The starting design is a 94-residue minibinder against a DUF192 domain-containing protein from Xanthomonadales.

Target sequence: MRVGGIYRDDQCVVPCVWRAASWWERARGLLGRPALRQGEGLLIEPCASVHTFWMGYPIDLAFLDADDRVVRTCTGVLPWRARASRGACKTLELPVGALEALSLAPGDQCTWQAS

Starting binder sequence: NESMQERIARALKKFVSENAAKMSLEELMEKIVAVIIKVAAEGNGVNVVVDKRGFLEVLRLAERIMEKNGSDEEDLRELRELIKELEREIEEEQ

Every structure and binding outcome here is a computed prediction, with nothing measured.

The binder lays a short strand alongside one of the target's, with binder N44, V46, V48 and V50 making backbone hydrogen bonds to target R86, A84, A82 and W80, respectively. Binder helix 2 runs from target W23 and W24 past H51 and F53 to S49 and A84. Helices 3 and 4 gather around an aromatic patch formed by target F53, W54 and W80. Each design below makes one swap in the template, meaning the best design so far.

## Design 1: E26P

Binder E26, in helix 2, rests against target W24. With proline there, the modelled interface improves, and this design becomes the template. P26 still touches W24, while binder L25, M29 and L82 leave it, and binder L82 and E85 gain target L30 and L31, respectively. Proline restricts the backbone and may reseat helix 2 in a way that helps helix 4 settle.

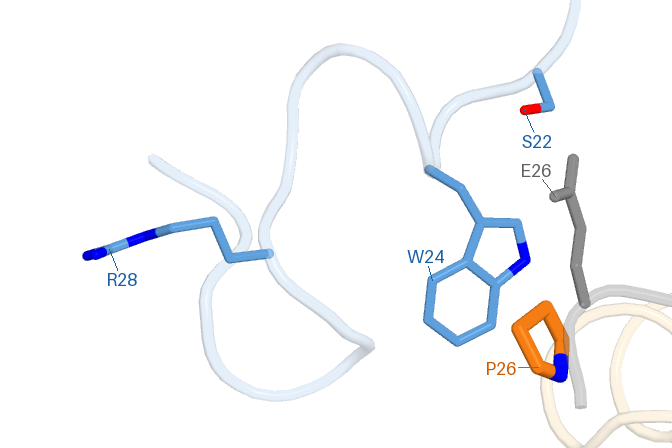
E26P near target S22, W24 and R28, with the old side chain in gray, the new one in orange and target residues in blue. In every panel, a dashed line is a polar contact in that particular model; the text counts only contacts that most of the models share.

## Design 2: I37M

Methionine replaces binder I37, which touches target S49 and A84 from helix 2. The modelled interface deteriorates sharply. M37 lies along target A82, R83 and A84 but leaves S49, and binder V33 loses target F53. Isoleucine's compact, branched shape probably fits beside the paired strands better than a longer chain does.

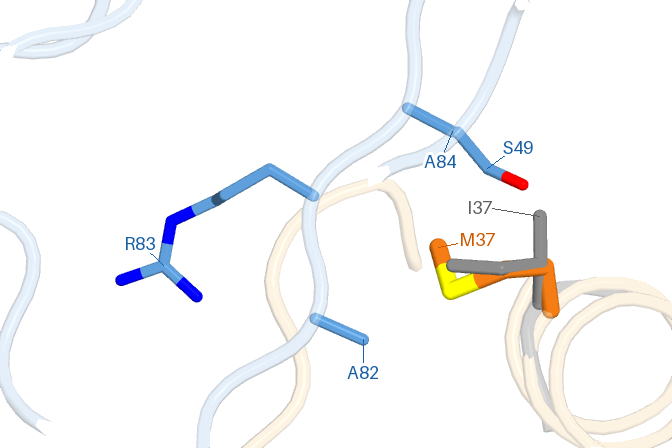
I37M with target S49, A82, R83 and A84.

## Design 3: V46T

Binder V46, on the strand, sits against target A84 and shares a backbone hydrogen bond with it. On swapping to threonine, the modelled interface deteriorates. T46 has a backbone hydrogen bond to target R72 but neither A84 contact. Threonine is close to valine in shape, so its polar hydroxyl is the likely liability.

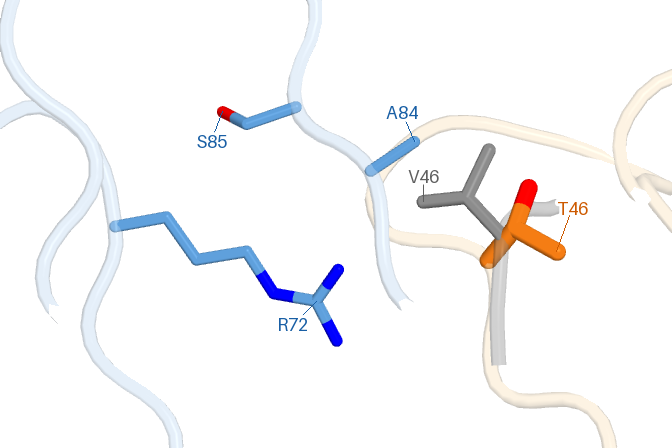
V46T beside target R72, A84 and S85.

## Design 4: N47E

Binder N47, next along the strand, hydrogen-bonds to target R72 and R83 and leans on R83. Glutamate takes its place, and the modelled interface deteriorates. E47 stays against R83 and forms a salt bridge with it, but the R72 bond goes, as does the bond from binder V48's backbone to R83. Charge pairing apparently cannot replace the network around the neutral amide.

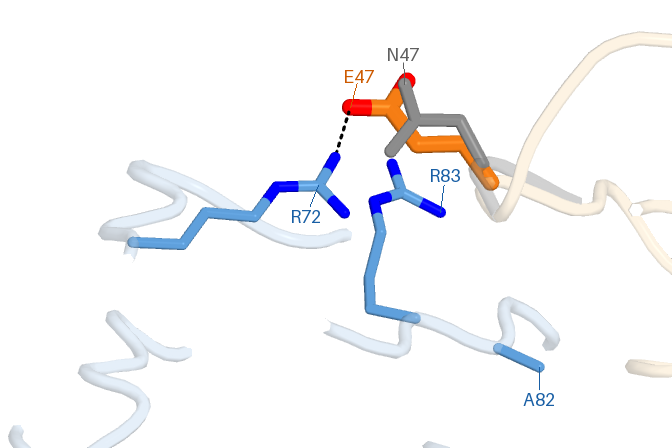
N47E among target R72, A82 and R83.

## Design 5: L86I

Binder L86, which meets target W80 from helix 4, becomes isoleucine. The modelled interface deteriorates severely. The binder cannot be placed reliably, leaving no new contacts to read. Since the two side chains are isomers, branching closer to the backbone may disturb either the helix or its fit against W80.

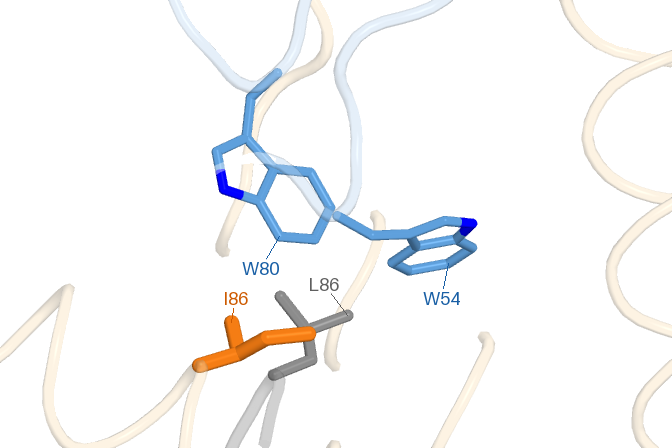
The L86I site with target W54 and W80.

## Design 6: V46L

Leucine stands in for binder V46, the strand partner of target A84. Here the modelled interface deteriorates. L46 keeps both the backbone bond and the close contact with A84. Elsewhere, binder E74 gains a salt bridge to target R28, while binder I37 loses target S49, hinting that the extra bulk nudges helix 2.

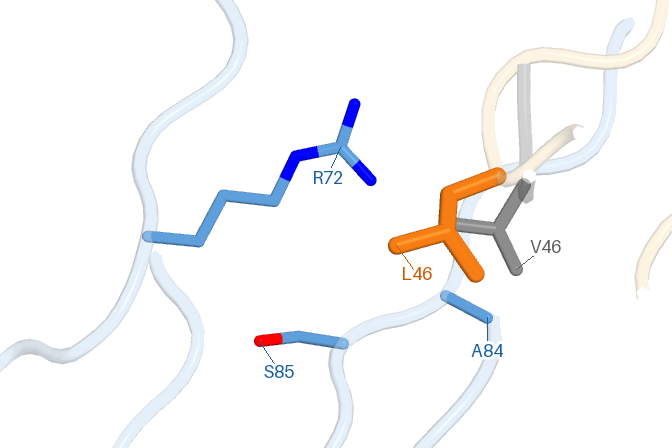
V46L near target R72, A84 and S85.

## Design 7: F55L

From helix 3, binder F55 touches target F53, W54 and W80 together. Changing it to leucine makes the modelled interface deteriorate greatly. L55 reaches only W80, and binder L82 and E85 lose their respective contacts with target L30 and L31. The broad phenyl ring seems necessary to span the aromatic patch.

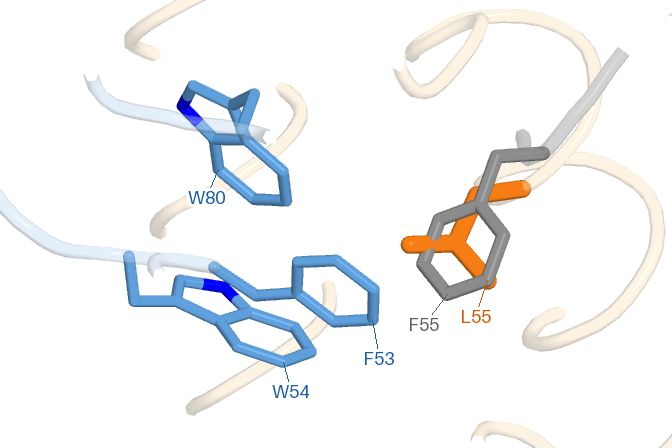
F55L with target F53, W54 and W80.

## Design 8: V50M

Binder V50, in the loop after the strand, nestles against target F53 and W80 and pairs with the W80 backbone. With methionine, the modelled interface deteriorates steeply. No dependable bound arrangement emerges. A long, flexible side chain may lack the shape and backbone preference that valine gets from branching at its beta carbon.

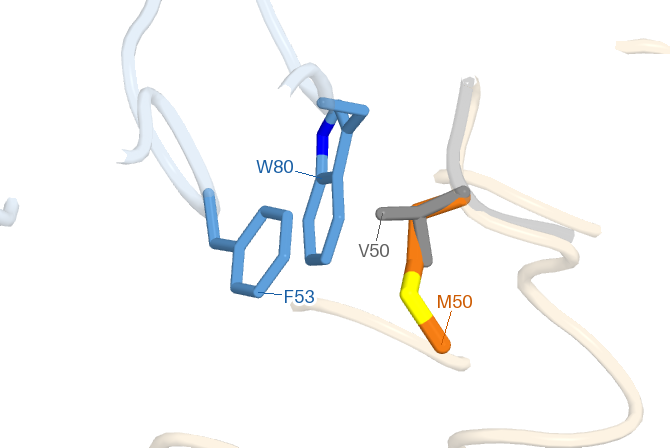
The V50M site with target F53 and W80.

## Design 9: E30F

Binder E30, in helix 2, only grazes target W24 in the template and is swapped for phenylalanine. The modelled interface deteriorates by a wide margin. Both F30 and binder E27 now touch target W23. These gains do not explain the result, but they show that added aromatic contact need not help.

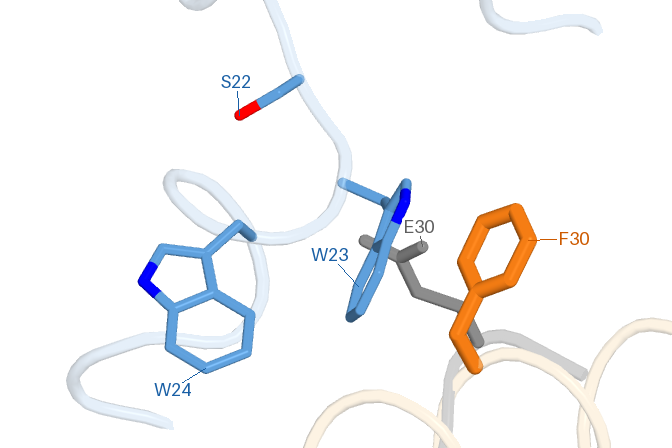
E30F near target S22, W23 and W24.

## Design 10: N47L

This design puts leucine in place of binder N47, the hydrogen-bond partner of target R72 and R83. The modelled interface deteriorates. L47 still lies against R83, but its side chain cannot bond to either arginine, and binder V48 loses its backbone bond to R83. As with glutamate, the missing hydrogen bonds are the likely cost.

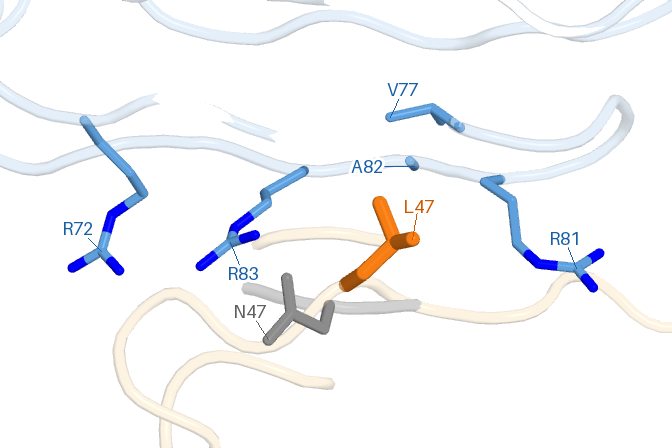
N47L with target R72, R81, A82 and R83.

## Design 11: V50I

Isoleucine replaces binder V50, which contacts target F53 and W80. The modelled interface improves, and the swap joins E26P in the template. I50 keeps both contacts and the backbone bond to W80, while binder N44 gains a hydrogen bond to target R86. The extra carbon plausibly fills the space more fully while preserving the beta branch that methionine lacks.

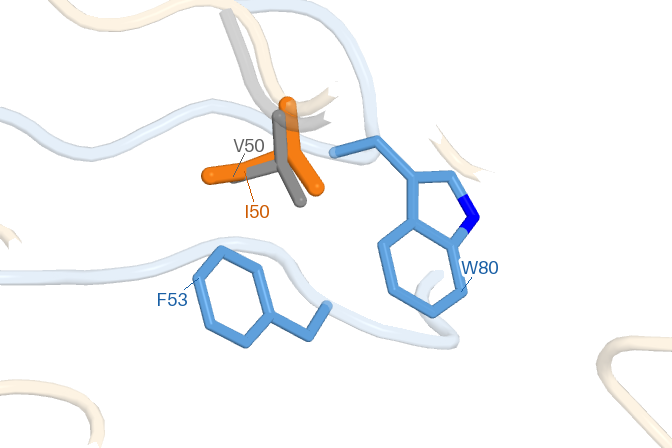
V50I beside target F53 and W80.

## Design 12: E85I

Binder E85, in helix 4, lies against target L31 and W54. When it becomes isoleucine, the modelled interface deteriorates markedly. I85 retains W54 but loses L31, while binder P26 and E30 pick up target W23. Glutamate's longer reach may let it cover both residues and still leave its charge in water.

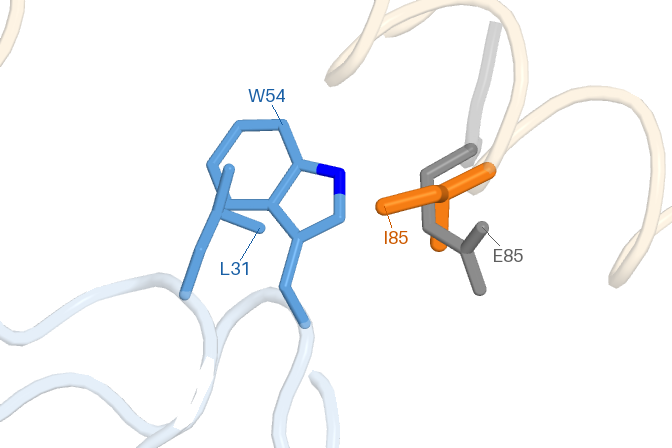
E85I with target L31 and W54.

## Design 13: L82F

Binder L82, in helix 4, fits against target L30, L31 and W54, and its backbone hydrogen-bonds to W54. Phenylalanine here makes the modelled interface deteriorate sharply. F82 touches target W24, A27, L31 and W54, but gives up L30 and the hydrogen bond. Binder N44 and N47 also lose bonds to target R86 and R72, suggesting that the ring shifts the binder as a whole.

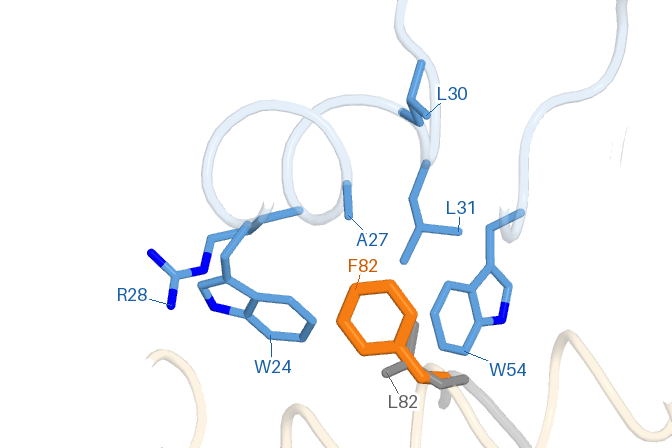
L82F among target W24, A27, L30, L31 and W54.

## Design 14: V46T with I50 present

Threonine again replaces binder V46, which in this template touches target A84 and makes backbone bonds to A84 and R72. The modelled interface deteriorates. This time T46 keeps all those contacts, although binder N44 loses a hydrogen bond to target R86. Loss of A84 therefore cannot explain both threonine results, and a preference for a nonpolar side chain fits better.

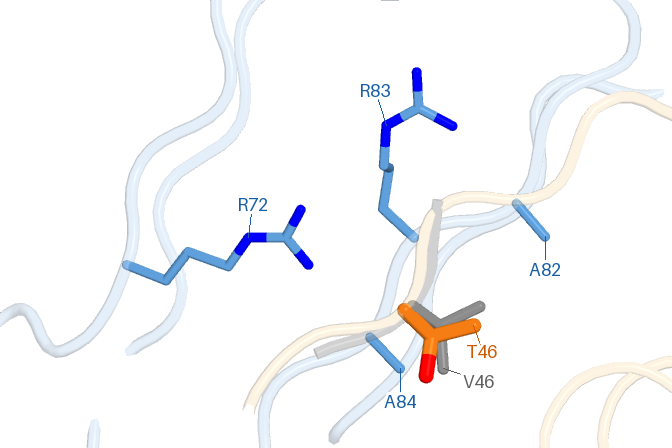
V46T with target R72, A82, R83 and A84.

## Design 15: L82Y

Binder L82, seated among target L30, L31 and W54, becomes tyrosine. The modelled interface deteriorates severely, and the binder's position is too uncertain to assign contacts. Taken with phenylalanine, this suggests that the site has too little room for an aromatic ring.

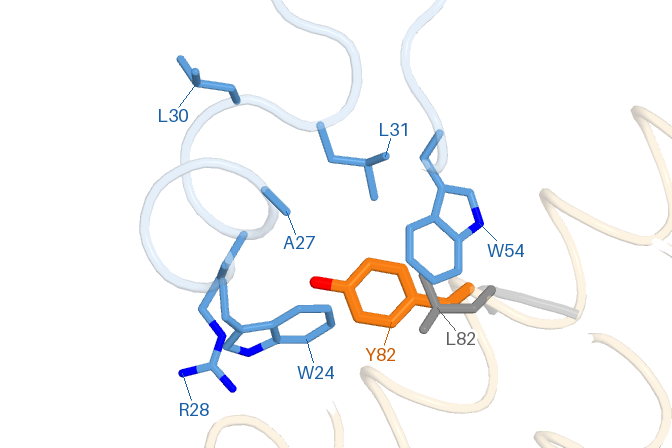
The L82Y site with target W24, A27, L30, L31 and W54.

## Design 16: L86K

Lysine takes the place of binder L86 against target W80. The modelled interface deteriorates greatly, with no trustworthy placement of the binder. Burying a charge may be costly, though the isoleucine result suggests that leucine's shape matters as well as its nonpolar character.

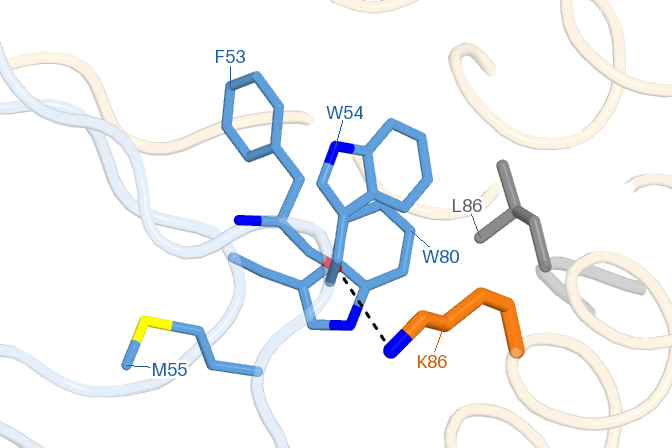
The L86K site with target F53, W54, M55 and W80.

## Design 17: E30D

Binder E30, which has no consistent target contact in this template, is shortened to aspartate. The modelled interface deteriorates steeply. D30 just brushes target W23, and binder N44 loses a hydrogen bond to target R86, which hardly explains so large an effect. Both aspartate and phenylalanine favor helices less than glutamate does, so the cause may lie within helix 2.

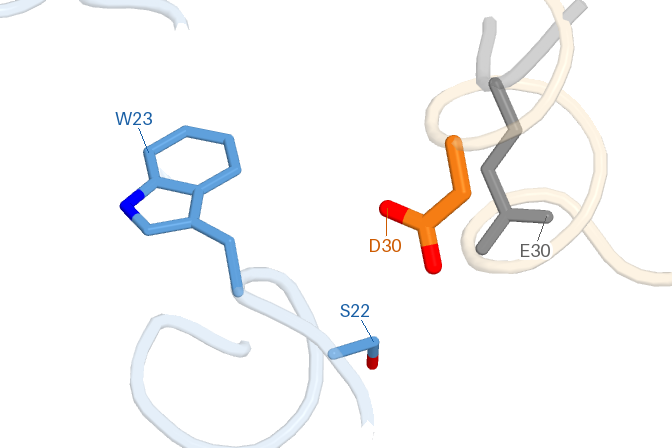
E30D near target S22 and W23.

## Design 18: I50E

Binder I50 sits against target F53 and W80 and bonds to the W80 backbone. With glutamate there, the modelled interface deteriorates drastically. The prediction settles on no reliable complex. Glutamate lacks a beta branch, like methionine, and probably adds the cost of pulling a charge out of water beside the aromatic rings.

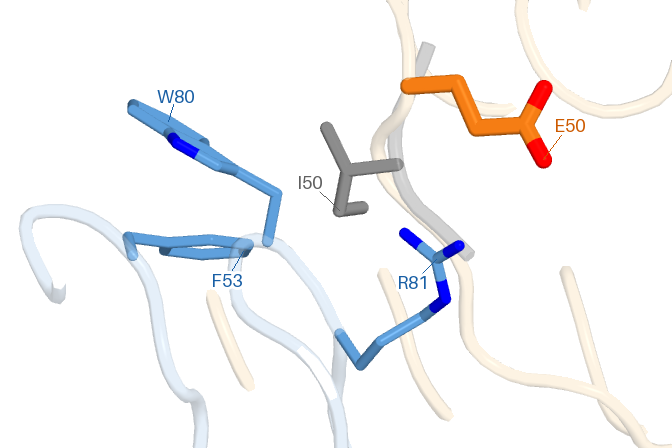
The I50E site with target F53, W80 and R81.

## Design 19: I37Y

Tyrosine replaces binder I37, which touches target S49 and A84. The modelled interface deteriorates markedly. Y37 keeps both neighbors, but binder N44 and N47 lose hydrogen bonds to target R86 and R72, and binder L82 leaves target L31. As with methionine, a longer side chain seems to be accommodated at the expense of contacts elsewhere.

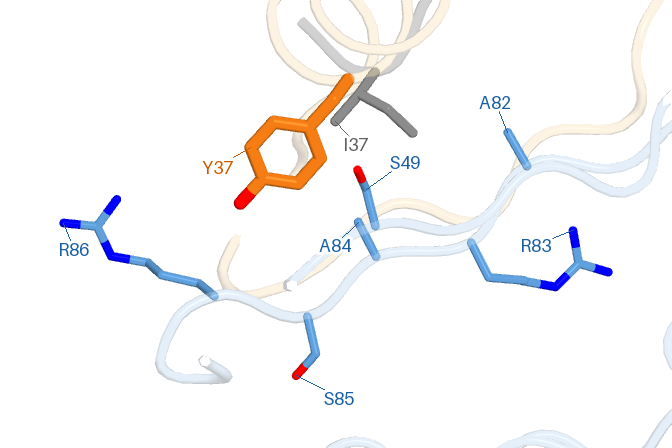
I37Y with target S49 and the stretch from A82 to R86.

## The resulting design and what the target wants

The best design is design 11, which carries E26P and V50I: NESMQERIARALKKFVSENAAKMSLPELMEKIVAVIIKVAAEGNGVNVVIDKRGFLEVLRLAERIMEKNGSDEEDLRELRELIKELEREIEEEQ

Its modelled interface improves greatly on the starting one and is predicted with confidence. In this complex, binder P26 rests on target R26, binder D75 and E78 form salt bridges with that arginine, and binder E74 pairs with target R28.

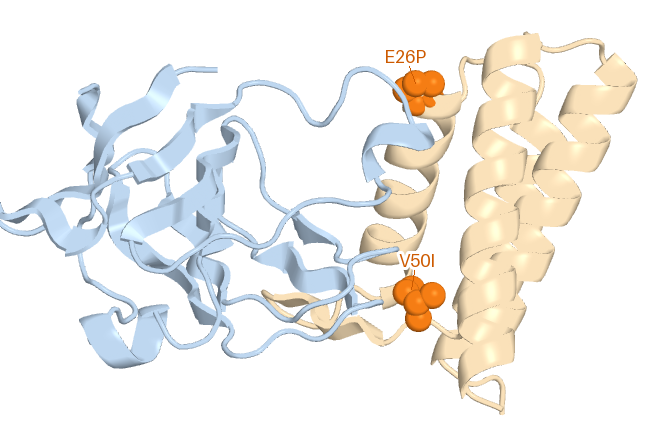
The whole final complex, with the target in pale blue, the binder in pale orange and the side chains changed by E26P and V50I as orange spheres.

The predictions favor a binder that pairs its backbone with the target from W80 to R86. Along that edge, they prefer a small nonpolar valine at binder position 46, an asparagine at 47 that bonds to target R72 and R83, and a compact isoleucine nearby at binder position 37.

Over target F53, W54 and W80, they favor a beta-branched nonpolar residue at binder position 50, with isoleucine ahead of valine, along with a phenyl ring at 55 and leucines at 82 and 86. Glutamate is preferred to isoleucine at binder position 85, where it reaches target L31. In binder helix 2, proline at 26 and glutamate at 30 are favored, possibly for their effects on the helix itself.

The predictions argue against longer or bulkier side chains at binder positions 37, 46 and 82, a hydroxyl at 46, loss of the amide at 47 or the ring at 55, and charge or altered branching at 50 and 86. Extra contact with target W23 or W24 is no sign of progress in itself, and the favored designs keep the strand pairing and a close fit over the aromatic patch together.